# A nanobody on the helical face of a PadR-domain protein

The surface this nanobody covers is helical, with leucines and other nonpolar residues lying among acidic side chains and arginines. It belongs to a transcription regulator PadR C-terminal domain-containing protein from Pseudonocardia. All structures and binding changes described here are computed predictions, not experimental observations.

Target sequence: MHPHRLEQLVASVPAGITDDQRSRLDAHVETADGCRARIERVRGDLRRALDGQGGDALDLACELDGLERVQQRVDGWLTALVDELSRARHSAHYGDGVPV

Starting nanobody: EVQLVESGGGLVKPGGSLRLSCAASGRTFSKSVNAWFRQAPGKEREFVSAIGSSGNTIYADSVKGRFTISRDNAKNSLYLQMNSLRAEDTAVYYCAAKRPIFSRSSFVRRGYWGQGTLVTVSS

At the outset, the nanobody's framework residues Phe37 and Phe47 cover target Leu50, Ala57 and Leu58. Among its three binding loops, CDR1 sets Val33 against target Ala61, Cys62 and Asp65, CDR2 hydrogen-bonds to Asp65 through Ser53, and CDR3 extends from target Leu58 to Val70. Every edit is made to the nanobody, starting from the best design so far, called the working design.

## 1. Position 96

Changing alanine 96 to phenylalanine, at the base of CDR3, scores level with the working design. The ring turns a marginal contact with target Leu58 into close packing, but the pose shifts. Nanobody Ile58 gains contacts while Lys98 loses its salt bridge to target Asp59, so gains and losses may cancel. Alanine stays.

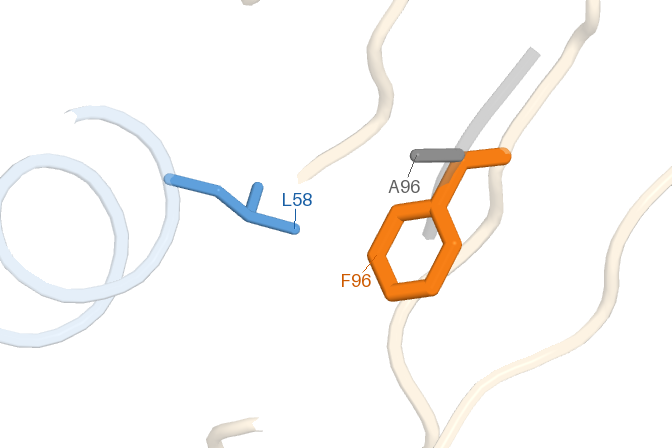
Alanine 96 to phenylalanine beside target Leu58, with the old side chain gray, the new one orange and the target blue. Only one of the repeated predictions is pictured each time, with dashes for its possible hydrogen bonds; the text follows the consensus of the predictions, so the two can differ.

## 2. Position 100

Proline 100 to isoleucine, in CDR3, is neither favored nor disfavored by the calculation. Both nonpolar side chains rest against target Cys62, so the exchange appears to add nothing, and proline remains.

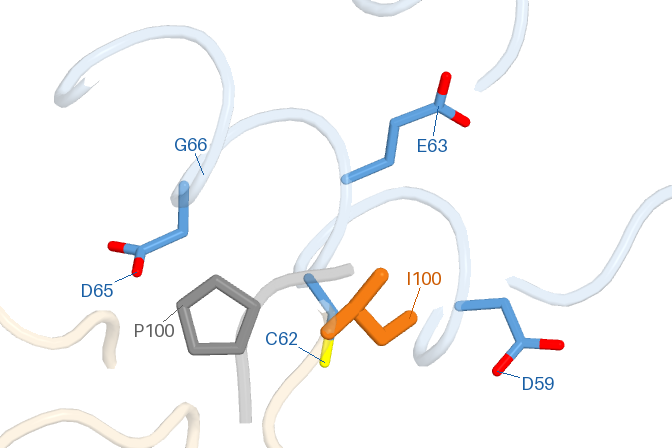
Proline 100 to isoleucine near target Cys62 and Gly66.

## 3. Position 33

Valine 33 to isoleucine, in CDR1, is expected to reduce affinity. Valine fits against target Ala61, Cys62 and Asp65, whereas the mutant cannot be placed reliably. The site may lack room for even one more carbon.

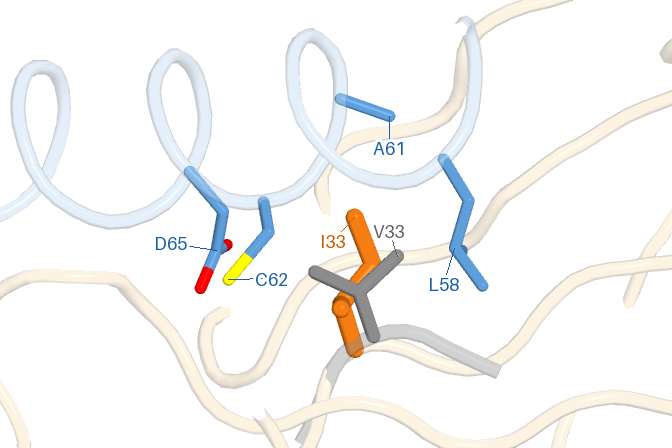
Valine 33 to isoleucine facing target Ala61, Cys62 and Asp65.

## 4. Positions 54, 58, 98 and 99

Serine 54 to arginine and isoleucine 58 to leucine in CDR2, with lysine 98 to arginine and arginine 99 to lysine in CDR3, score below the working design. Nanobody Ile58 normally meets target Leu46, and Lys98 pairs with target Asp59. The mutant's binding geometry is uncertain, and no single edit can be blamed.

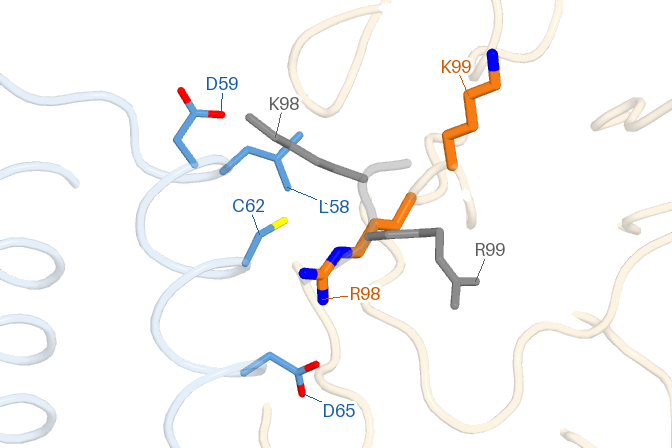
Lysine 98 to arginine and arginine 99 to lysine near target Leu58, Asp59 and Cys62.

## 5. Position 53

Serine 53 to glycine, in CDR2, is disfavored. Serine hydrogen-bonds to target Asp65 through both backbone and side chain, and the mutant yields no dependable complex. Losing the hydroxyl, or loosening the loop, could account for this.

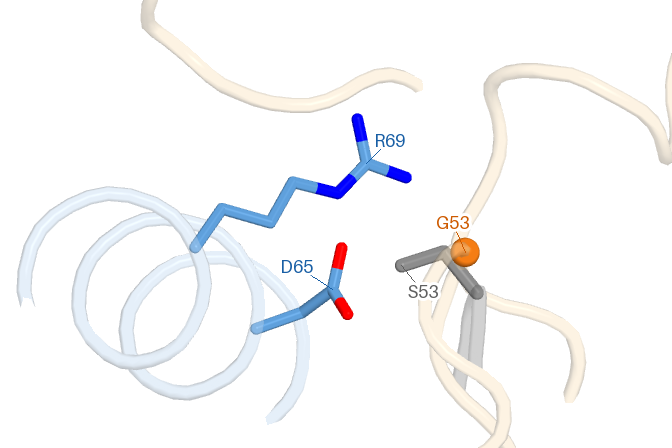
Serine 53 to glycine beside target Asp65 and Arg69.

## 6. Position 33

With valine 33 to tyrosine, the mutant scores below the working design. Valine's fit against target Ala61, Cys62 and Asp65 gives way to an unresolved pose. As with isoleucine, excess bulk is a plausible cause.

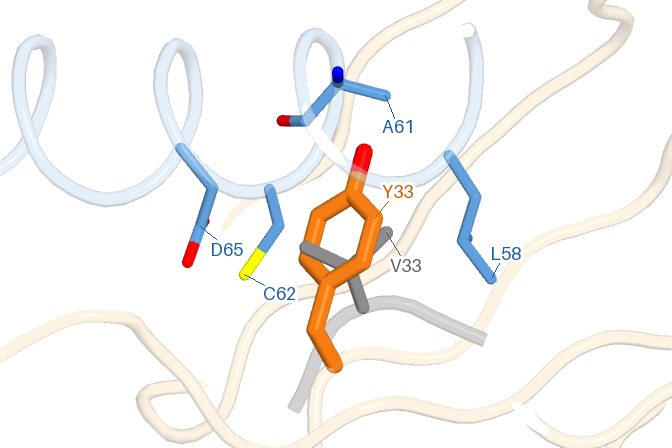
Valine 33 to tyrosine facing target Ala61, Cys62 and Asp65.

## 7. Positions 56, 59 and 99

Asparagine 56 to serine and tyrosine 59 to glycine in CDR2, plus arginine 99 to tyrosine in CDR3, are expected to reduce affinity. The original residues only graze the target, so their contacts do not explain why the mutant lacks a well-defined pose.

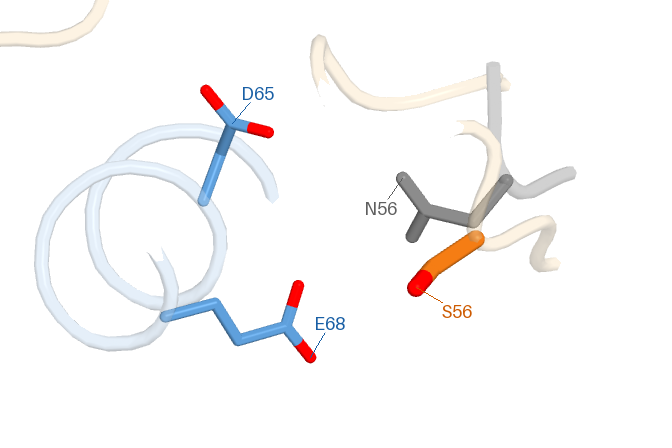
Asparagine 56 to serine near target Asp65 and Glu68.

## 8. Positions 33, 53 and 100

Valine 33 to threonine, serine 53 to lysine and proline 100 to glutamate are jointly disfavored. These edits alter all three loops around target Cys62 and Asp65, leaving the placement uncertain. Glutamate might be repelled by this acidic stretch, but its effect is not isolated.

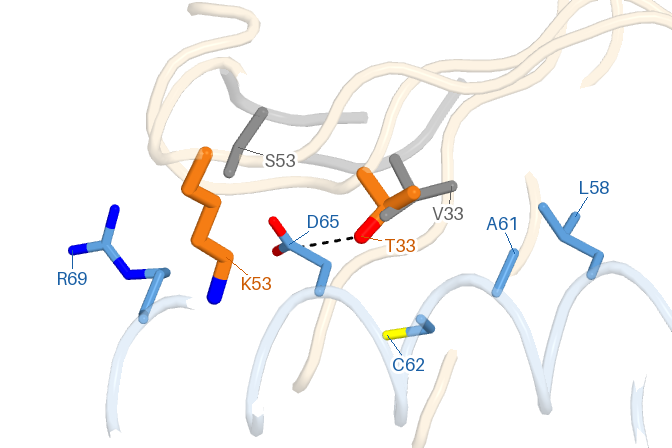
Valine 33 to threonine and serine 53 to lysine near target Cys62, Asp65 and Arg69.

## 9. Position 52

Glycine 52 to leucine, in CDR2, is expected to enhance affinity and enters the working design. Glycine scarcely reaches target Asp65, while leucine lies against Ala61, Leu64 and Asp65. The pose shifts, giving nanobody Ser54 a hydrogen bond to target Glu68 and parting Pro100 from target Cys62. Filling vacant space with a nonpolar side chain probably supplies the gain.

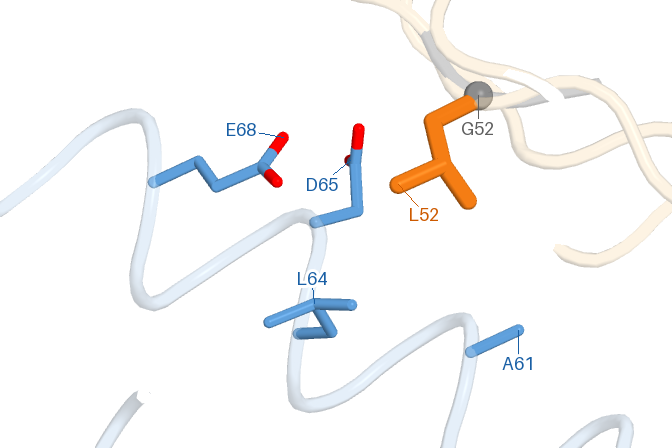
Glycine 52 to leucine beside target Ala61, Leu64 and Asp65.

## 10. Positions 35 and 52 to 54

Alanine 35 to isoleucine in CDR1, combined with leucine 52, serine 53 and serine 54 each to histidine, scores far below the working design. No credible pose emerges. Three adjacent rings may disrupt both the packing at position 52 and the hydrogen bonds to target Asp65 and Glu68, though isoleucine near target Leu58 could also contribute.

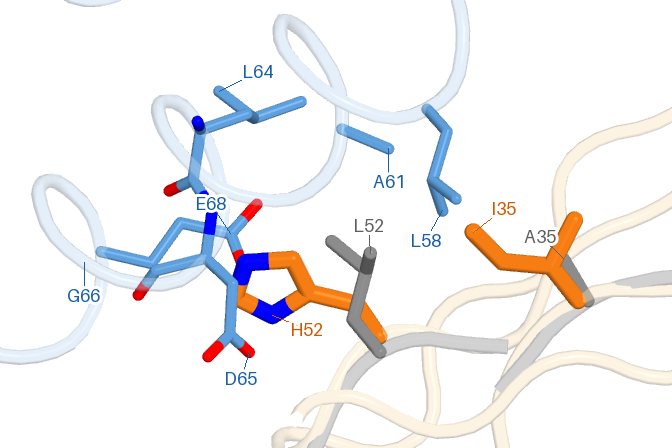
Leucine 52 to histidine and alanine 35 to isoleucine, overlaid on the earlier pose near target Leu58, Ala61 and Leu64.

## 11. Position 56

Asparagine 56 to glutamate, in CDR2, is favored by the calculation and carried forward. A hydrogen bond to target Glu68 is exchanged for a salt bridge with target Arg43, and nanobody Ile58 gains contact with target Leu50. These gains apparently outweigh placing a negative charge near Glu68, which also loses its bond to nanobody Ser54.

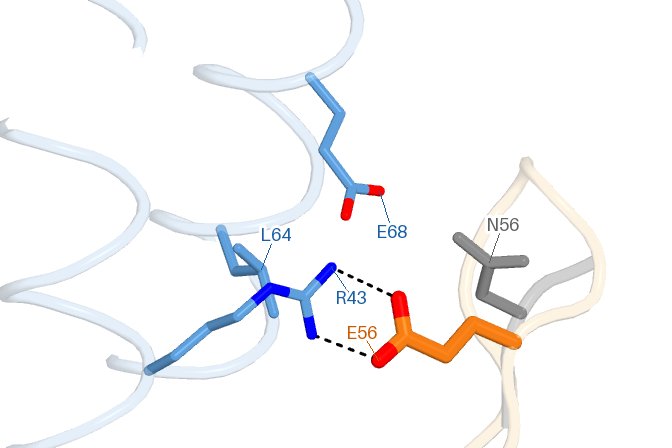
Asparagine 56 to glutamate with target Arg43, Leu64 and Glu68.

## 12. Positions 53, 58 and 98

Serine 53 to threonine, isoleucine 58 to methionine and lysine 98 to leucine together score above the working design, and all are kept. Threonine preserves the bonds to target Asp65 but drops one to Arg69. Methionine retains target Leu46 and trades Leu50 for Ala61. Leucine stays against target Leu58, giving up Cys62 and the Asp59 salt bridge. Elsewhere, nanobody Asp61 gains a backbone hydrogen bond with target Leu50. With so much rearranged, the source of the gain is unclear.

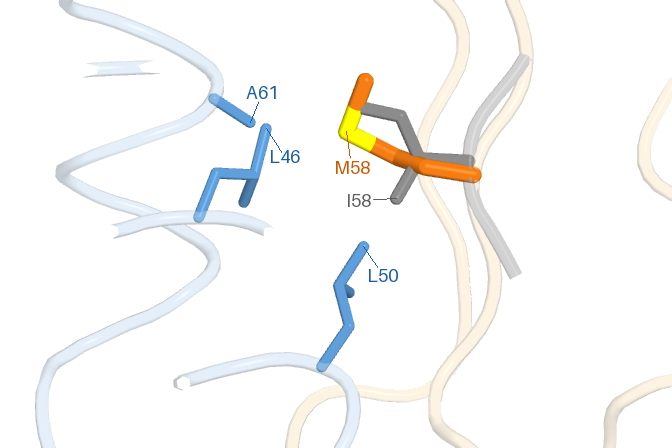
Isoleucine 58 to methionine among target Leu46, Leu50 and Ala61.

## 13. Position 102

Phenylalanine 102 to asparagine, in CDR3, is expected to reduce affinity. The ring covers target Gly66, Leu67 and Val70, whereas asparagine makes no lasting contact, and nanobody Pro100 and Arg109 lose packing too. A small polar amide seems poorly suited to this nonpolar patch.

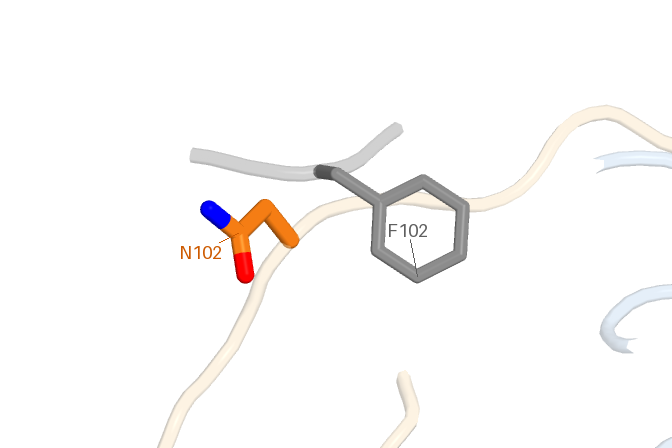
Phenylalanine 102 to asparagine, with the earlier nanobody overlaid on the new pose.

## 14. Positions 52, 98, 102 and 107

The combination of leucine 52 to tyrosine, leucine 98 to arginine, phenylalanine 102 to leucine and phenylalanine 107 to proline is strongly disfavored. All the original side chains lie against the target, with Phe107 covering target Cys62 and Glu63. The mutant has no trustworthy pose, perhaps because so much packing changes at once.

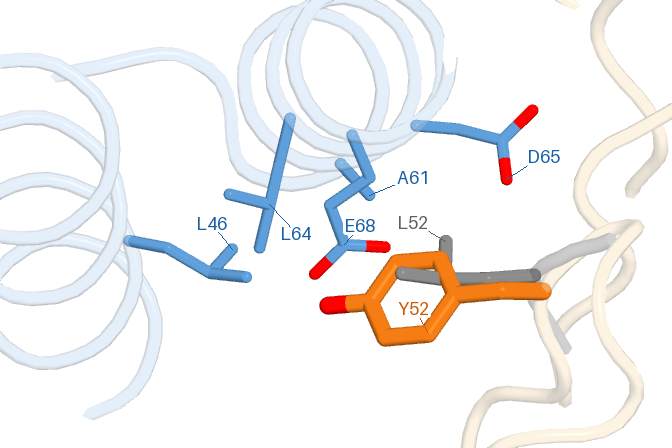
Leucine 52 to tyrosine near target Ala61, Leu64 and Asp65.

## 15. Positions 33, 34, 54 and 58

Valine 33 to threonine, asparagine 34 to leucine, serine 54 to asparagine and methionine 58 to isoleucine are expected to enhance affinity, and all join the working design. Threonine, about the size of valine, adds a hydrogen bond to target Asp65 and contact with Cys62. Nanobody Asn54 bonds to target Glu68, while Leu34 makes no persistent contact. The restored Ile58 meets target Leu46, Leu50 and Ala61, although nanobody Asp61 loses its backbone bond. The new hydrogen bonds plausibly help, but the credit belongs to the group.

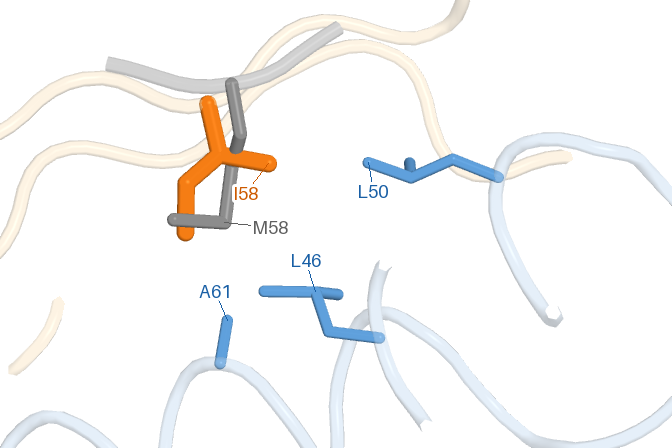
Methionine 58 to isoleucine among target Leu46, Leu50 and Ala61.

## 16. Positions 32, 53 and 98

A mutant with serine 32 to methionine, threonine 53 to asparagine and leucine 98 to asparagine scores below the working design. Position 32 in CDR1 stays peripheral, and position 53 keeps its bonds to target Asp65. Nanobody Asn98 retains target Cys62 but loses Leu58. Amid other shifts in packing, that lost nonpolar contact is a possible cause.

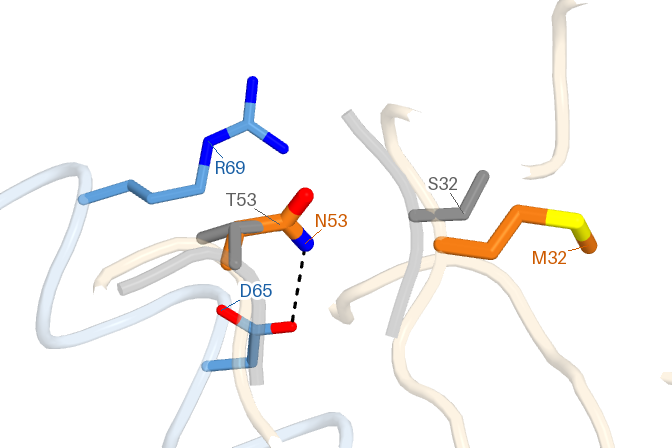
Threonine 53 to asparagine and serine 32 to methionine near target Asp65 and Arg69.

## 17. Positions 31, 98, 100 and 102

Lysine 31 to leucine, leucine 98 to asparagine, proline 100 to tyrosine and phenylalanine 102 to leucine are expected to reduce affinity sharply. In the working design, Lys31 of CDR1 makes a backbone hydrogen bond to target Arg69, and the three CDR3 residues line the helix from target Leu58 to Val70. The mutant cannot be positioned with confidence, possibly because this strip of packing is disturbed.

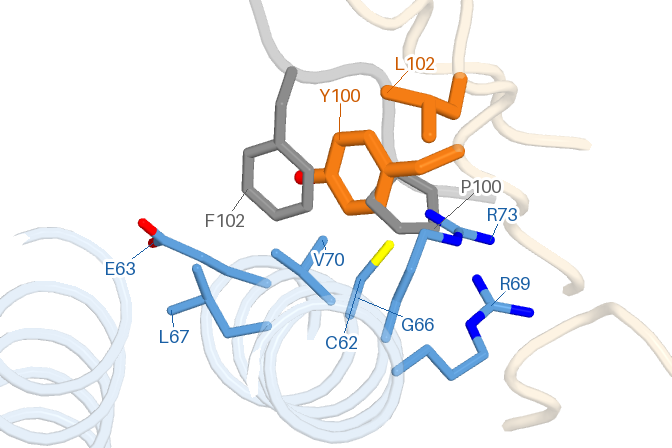
Phenylalanine 102 to leucine and proline 100 to tyrosine, overlaid on the earlier pose near target Cys62, Gly66 and Val70.

## What this target wants from a binder

The best design overall is mutant 15, which scores far above the start and has an interface predicted with moderate confidence. It differs from the starting nanobody by Thr33, Leu34, Leu52, Thr53, Asn54, Glu56 and Leu98.

Final nanobody: EVQLVESGGGLVKPGGSLRLSCAASGRTFSKSTLAWFRQAPGKEREFVSAILTNGETIYADSVKGRFTISRDNAKNSLYLQMNSLRAEDTAVYYCAALRPIFSRSSFVRRGYWGQGTLVTVSS

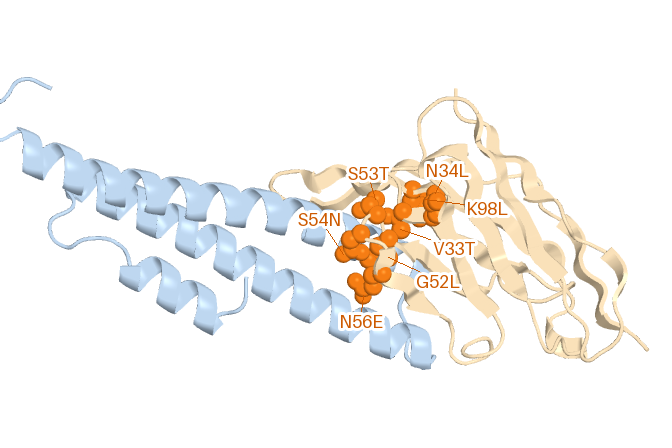
The final complex, with the target pale blue, the nanobody pale orange and the changed side chains as orange spheres.

The predictions favor nonpolar packing around a hydrogen-bonded center. Single edits give the clearest support to Leu52 against target Leu64, Phe102 over target Gly66, Leu67 and Val70, and Glu56 paired with target Arg43. With less direct evidence, they favor Ile58 and Phe47 over the patch around target Leu50, and Leu98, Pro100 and Phe107 around target Cys62.

At the center, compact hydrogen-bond donors suit the target's acids: Thr33 and Thr53 for target Asp65, and Asn54 for target Glu68. Nanobody Arg109 supplies a salt bridge to target Asp59.

The calculations argue against enlarging position 33, removing the side chain at 53 or putting a small polar residue at 102. Aromatic rings at 52, and asparagine or arginine at 98, also merit caution, although they are disfavored only in mutants carrying other edits.